Engineer: The target is a plasmid stabilization protein from an unclassified Bacteroidota, possibly one domain of it: MEIVWSERASQNLHHIYEYIAHDSVYYAERFVSKMVVSIEKQLISFPHTGRFVPELTHTPYHFLKEVIFGNYRILYNPDNLPHKITIIAVVHAKQKIQKLPIEDWVIE

The starting nanobody, numbered sequentially along its chain, is: EVQLVESGGGLVQAGGSLRLFCAASGFIFMVHDMAWLRQAPGKRREWVALIRTDGSTEYADSVKDRFTISRDNAKNTVSLQMNSLKPEDTAIYFCARKVLNKYDLWGQGTQVTVSS

Here is the predicted structure of the unmutated complex.
Amino acid sequence: MEIVWSERASQNLHHIYEYIAHDSVYYAERFVSKMVVSIEKQLISFPHTGRFVPELTHTPYHFLKEVIFGNYRILYNPDNLPHKITIIAVVHAKQKIQKLPIEDWVIE
Amino acid sequence: EVQLVESGGGLVQAGGSLRLFCAASGFIFMVHDMAWLRQAPGKRREWVALIRTDGSTEYADSVKDRFTISRDNAKNTVSLQMNSLKPEDTAIYFCARKVLNKYDLWGQGTQVTVSS
Repeated sequence: MEIVWSERASQNLHHIYEYIAHDSVYYAERFVSKMVVSIEKQLISFPHTGRFVPELTHTPYHFLKEVIFGNYRILYNPDNLPHKITIIAVVHAKQKIQKLPIEDWVIE
Repeated sequence: EVQLVESGGGLVQAGGSLRLFCAASGFIFMVHDMAWLRQAPGKRREWVALIRTDGSTEYADSVKDRFTISRDNAKNTVSLQMNSLKPEDTAIYFCARKVLNKYDLWGQGTQVTVSS
């Protein structure tokens, strides 16, 4: 089982890193490392452990799942390709999912 | 331990090609913009190429259309394909990580020498 981070998700992490790095590169490194390691370990072991994204239930994207790390929601597709889990996005819990261009992130 | 290690340098005739590699370790590679810089004898380091986390690239005018930067997030590597090499490309080439518009981590460099 392999974890693949989309370009969107990598860019989301880049922005989180730089936001924290303004105060401390050390803490930015620790925070992002903990997030990535935790998510990958959890999803490799239990690909379907996340919940379905409630805001997407009545949309074509109802198959997306999420796990939580701190104040962030990690949107992922557990069944994108055989033996692959795709991290679609990392969004702050205050983001309104229904206002985001999800269709651009999922259509690849 | 956080480090960048360059390889692939060497001696090549003008018009030839080389591919440089940079191996990253000790940090989450995929979340960072990465760059190649170079330093010719007696000169200051100059920027050569940049690759961003979204895959977009930028090049110095002197190398545009001859050099190609690429990354492999699965292998934690950055590469620089150098074609149509000229004697003025002779330099030590450095891989660097870019954070907040600064290069905060550097490799040791790899020597590229282009003979006429």

Analyst: All structures here are models, and all effects on binding are computed from them rather than measured.

Engineer: What does H32W+R52K+T53Y do, across the binder's CDR1 and CDR2?

Analyst: It is predicted to weaken binding greatly. Originally, H32 rests on target Y17, T53 rests on target H14, and R52 has no stable contact. The mutant has no reliable pose, so its contacts cannot explain the drop.

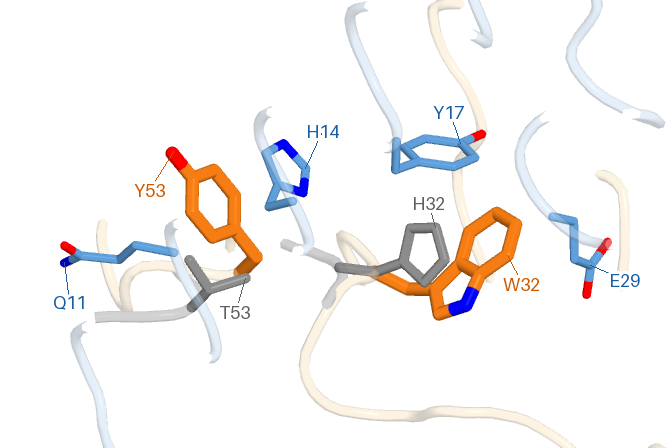
T53Y and H32W near target Q11, H14, Y17 and E29, with old side chains gray, new ones orange and target residues blue. Dashes in these pictures mark polar contacts in a single prediction; the text counts only contacts that most of the models share.

Engineer: And V31I+H32W+T53Y?

Analyst: That also falls far behind the starting design in the prediction. Binder V31 originally touches target L13 and V32, with a backbone hydrogen bond to H14. The new pose is again uncertain. Both steps share H32W and T53Y, but neither separates them.

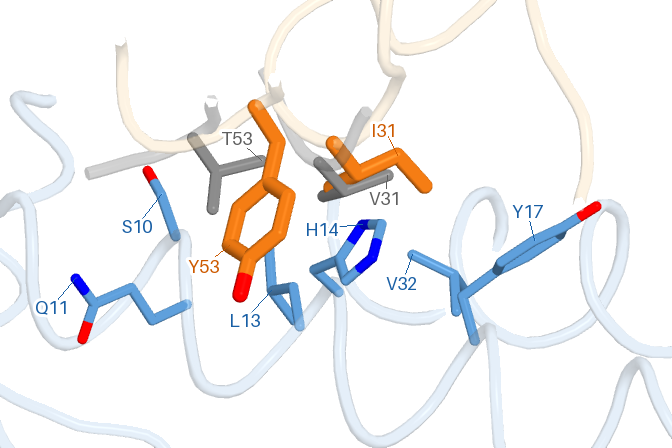
V31I and T53Y with target S10, Q11, L13, H14, Y17 and V32.

Engineer: What about T53V alone?

Analyst: It is predicted to improve binding and becomes the baseline. Threonine touches target H14, while valine also reaches S10 and Q11 on the same helix. Replacing a hydroxyl with a methyl probably suits a site used for packing.

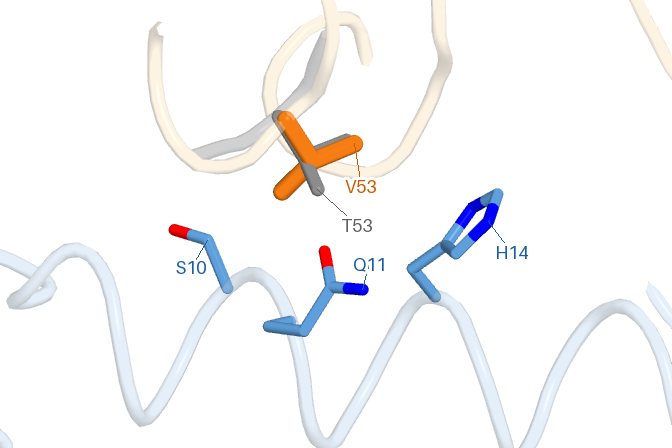
T53V beside target S10, Q11 and H14.

Engineer: How does H32W fare by itself?

Analyst: It scores far below the baseline. Tryptophan keeps target Y17 and adds E29, but binder L100 loses its backbone hydrogen bond to target E18 and its contact with H22. The larger ring may displace CDR3, and could have contributed to the earlier drops.

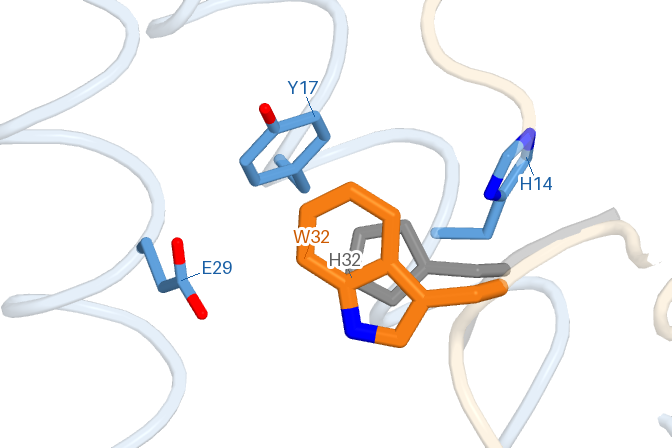
H32W with target H14, Y17 and E29.

Engineer: In CDR3, what happens with R97H?

Analyst: It is a much poorer predicted binder. Arginine forms a salt bridge with target E29, whereas the shorter, mostly neutral histidine holds no steady contact. Binder I28 and H32 gain hydrogen bonds to E29, apparently without compensating, and L100 loses its bond to target E18.

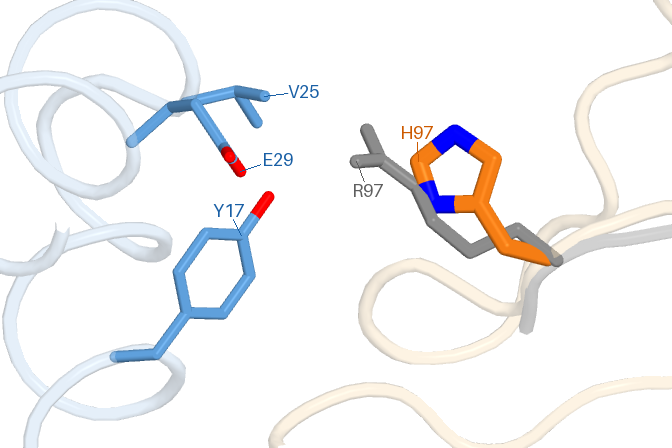
R97H near target Y17, V25 and E29.

Engineer: Suppose we combine D33F+R97F+L100P.

Analyst: Predicted binding weakens sharply. Binder F33 sits against target H14, which aspartate only grazes, but the salt bridge disappears. Of L100's target partners, E18, A21 and H22, proline keeps only A21, and it has no backbone NH to donate. The mutations' separate shares are unresolved.

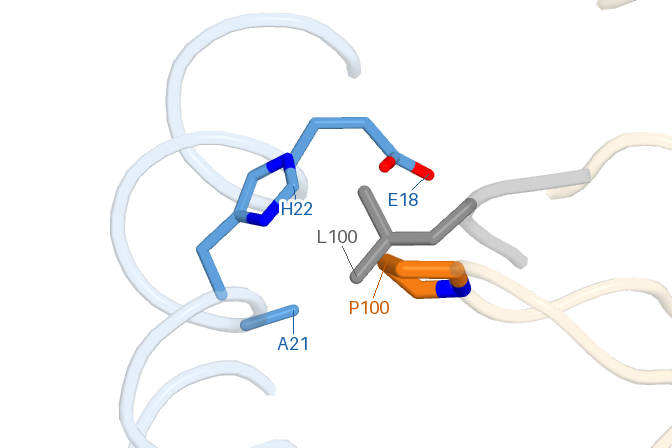
L100P beside target E18, A21 and H22.

Engineer: What about a smaller side chain, with H32S?

Analyst: It comes out far behind in the prediction. Serine loses the contact with target Y17, and binder D33 ends up near the similarly negative target E18. With tryptophan also unfavorable, histidine's intermediate size seems to fit this spot.

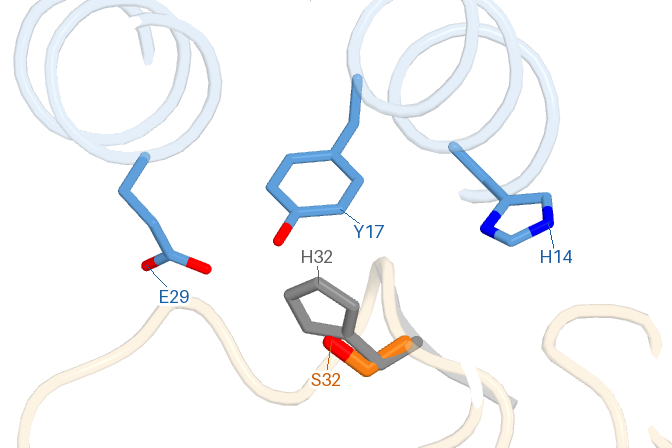
H32S with target H14, Y17 and E29.

Engineer: How does V53G+G55L+L100F compare?

Analyst: It is predicted to impair binding severely. Binder L55 gains packing against target E7, but G53 only brushes Q11 and H14. Binder F100 touches target A21, H22 and V25 while losing E18, and V99 leaves target Y17. New CDR1 contacts apparently cannot offset the combined losses.

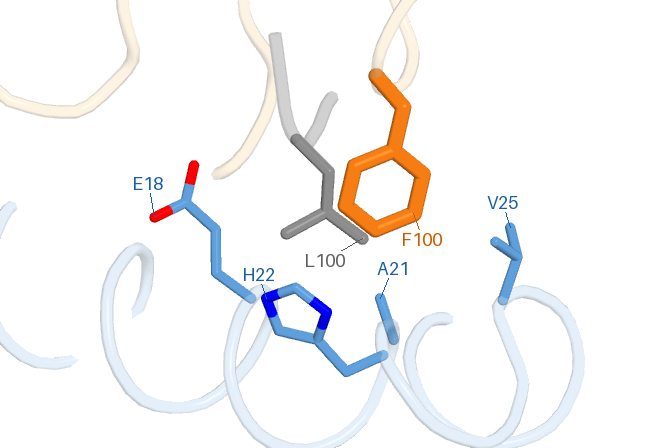
L100F with target E18, A21, H22 and V25.

Engineer: And R97V?

Analyst: It scores below the baseline, though less drastically than R97H. Valine cannot pair with target E29. Binder H32 gains a hydrogen bond there, while V99 loses target Y17 and L100 its bond to E18. Every replacement of R97 removes the salt bridge, suggesting that reach and positive charge matter.

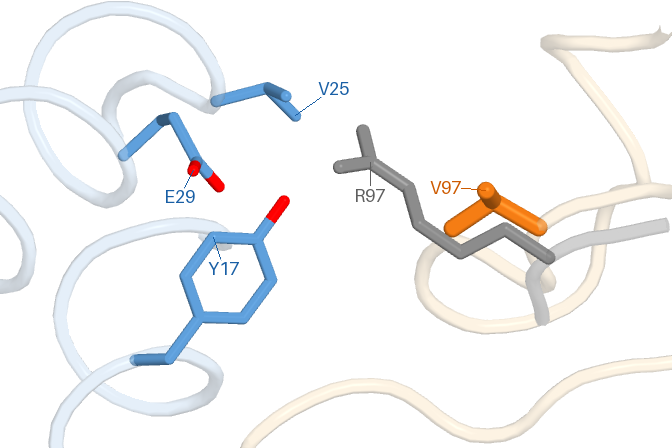
R97V near target Y17, V25 and E29.

Engineer: Back in CDR1, what does M30F do?

Analyst: It is predicted to strengthen binding, so it joins T53V in the baseline. Phenylalanine keeps methionine's contacts with target W5 and V36 and adds S10 and L13, although binder V31 loses target V32. The broad ring probably fills this largely hydrophobic patch between strand and helices more fully.

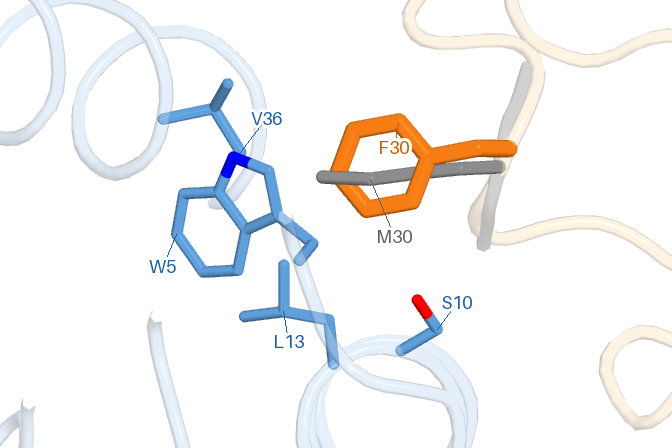
M30F among target W5, S10, L13 and V36.

Engineer: What comes of F27E+V31I+V53Y?

Analyst: The trio comes out ahead in the prediction and is carried forward. Binder position 27 moves from grazing target E29 to packing against V37. I31 retains target L13 and the backbone bond to H14, and adds packing with H14 and Y17. Y53 covers the same three residues as valine. Binder V2 gains target E29 and I28 gains Y17 and V32, while D54 loses Q11. Fuller packing may explain the gain, but no single mutation can be credited.

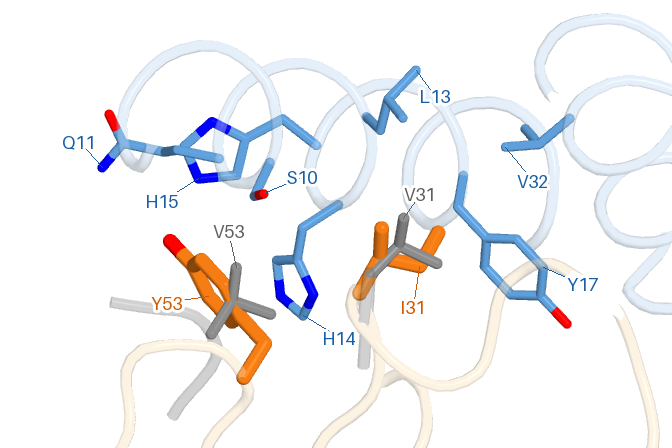
V31I and V53Y with target S10, Q11, L13, H14, Y17 and V32.

Engineer: What if hydrophobic residues are exchanged, with I28L+F30I+L100I?

Analyst: The result scores far below the new baseline. Binder I30 keeps only target W5, giving up S10, L13 and V36. L28 trades target E29 for S33, I100 preserves leucine's contacts, and binder D33 approaches target E18. Losing the ring at 30 is a plausible cause, though it is not isolated.

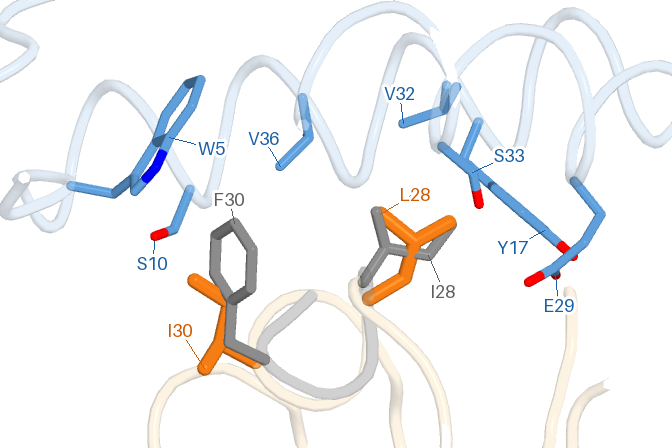
I28L and F30I with target W5, S10, Y17, E29, V32, S33 and V36.

Engineer: How about Y53G+V99W+L100Y?

Analyst: It is a far poorer predicted binder. Glycine gives up tyrosine's contacts with target S10, Q11 and H14. Binder W99 extends from target Y17 to A21 and H22, while Y100 loses those two and the backbone bond, merely resting on E18. The rings may compete for space, but the emptied position 53 could matter too.

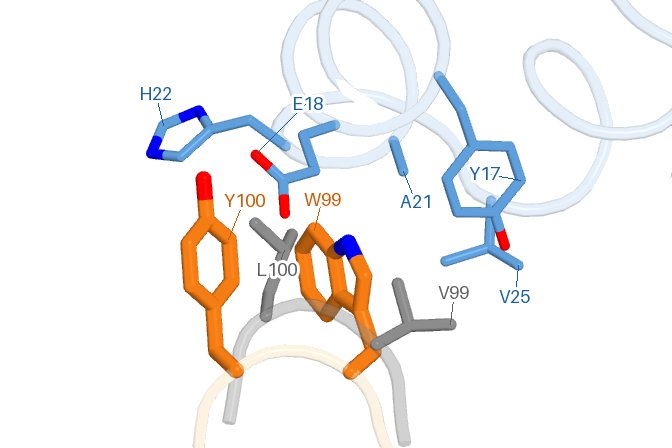
V99W and L100Y along target Y17, E18, A21, H22 and V25.

Engineer: And V99F on its own?

Analyst: It is predicted to weaken binding substantially. Phenylalanine adds target E18 and A21 to valine's contact with Y17, but binder L100 loses A21, H22 and its bond to E18. Like W99, the ring seems to take its neighbor's place on the helix.

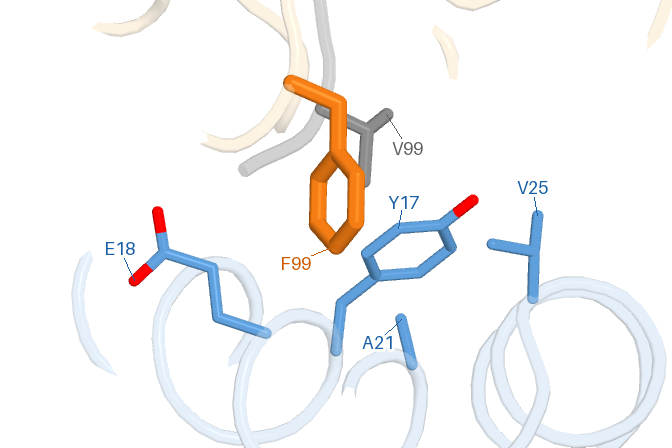
V99F beside target Y17, E18, A21 and V25.

Engineer: What does restoring threonine with Y53T do?

Analyst: It falls behind in the prediction, so tyrosine stays. Threonine retains target S10 and Q11 but loses H14. Both valine and tyrosine span all three and score above threonine, which suggests that coverage matters here.

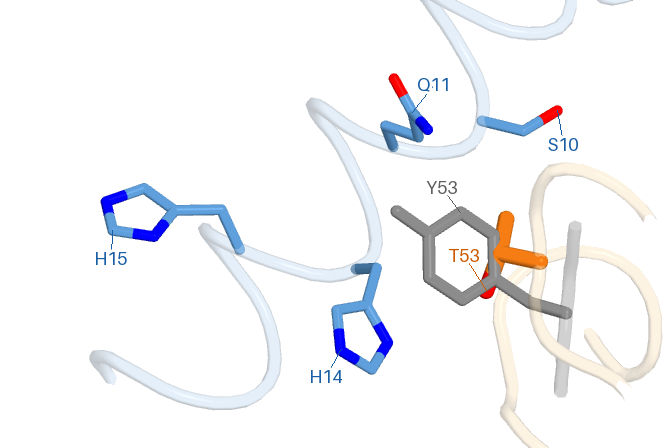
Y53T with target S10, Q11, H14 and H15.

Engineer: And I31L?

Analyst: Predicted binding is essentially unchanged, and the baseline keeps isoleucine. Leucine retains target L13 and the backbone bond to H14, trading packing against H14 and Y17 for S10. Binder H32 gains a hydrogen bond to target E29, while R97 loses one to Y17. Binder L100 also loses its bond to target E18 and D33 approaches E18, so neither change alone is likely to explain the earlier drops.

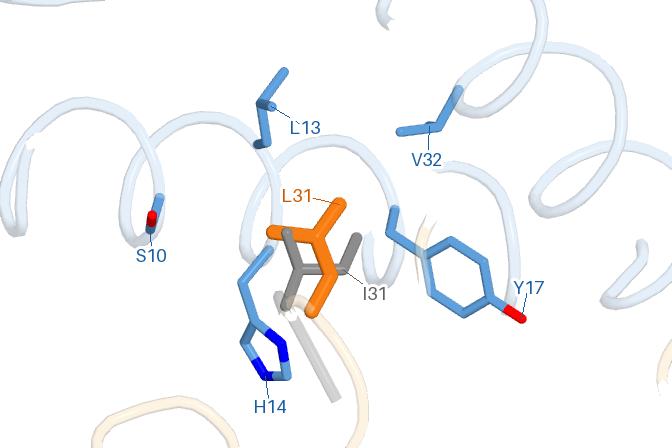
I31L among target S10, L13, H14, Y17 and V32.

Engineer: Which design is best overall?

Analyst: The one carrying F27E+M30F+V31I+T53Y, which scores far above the start and has a confidently modelled interface: EVQLVESGGGLVQAGGSLRLFCAASGEIFFIHDMAWLRQAPGKRREWVALIRYDGSTEYADSVKDRFTISRDNAKNTVSLQMNSLKPEDTAIYFCARKVLNKYDLWGQGTQVTVSS

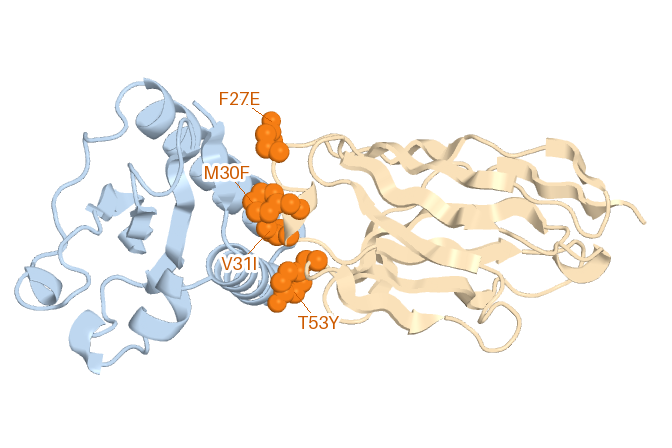
The final complex, with the target pale blue, the binder pale orange and side chains that differ from the start as orange spheres.

Engineer: So what does this target want from a binder?

Analyst: The predictions favor broad packing along its helices, plus one charge pair. In CDR1, that means an aromatic at 30 against target W5, L13 and V36, isoleucine or leucine at 31 against target L13, and histidine at 32 against target Y17, with binder I28 covering target V32 and V36. In CDR2, valine or tyrosine at 53 spans target S10, Q11 and H14. In CDR3, arginine at 97 pairs with target E29, and a compact V99 leaves room for L100 on target E18, A21 and H22.

The predictions disfavor replacing R97, putting tryptophan or serine at 32, and placing a large ring at 99. Glycine at 53 and replacements of L100 appear only in unfavorable combinations, so those warnings are less certain.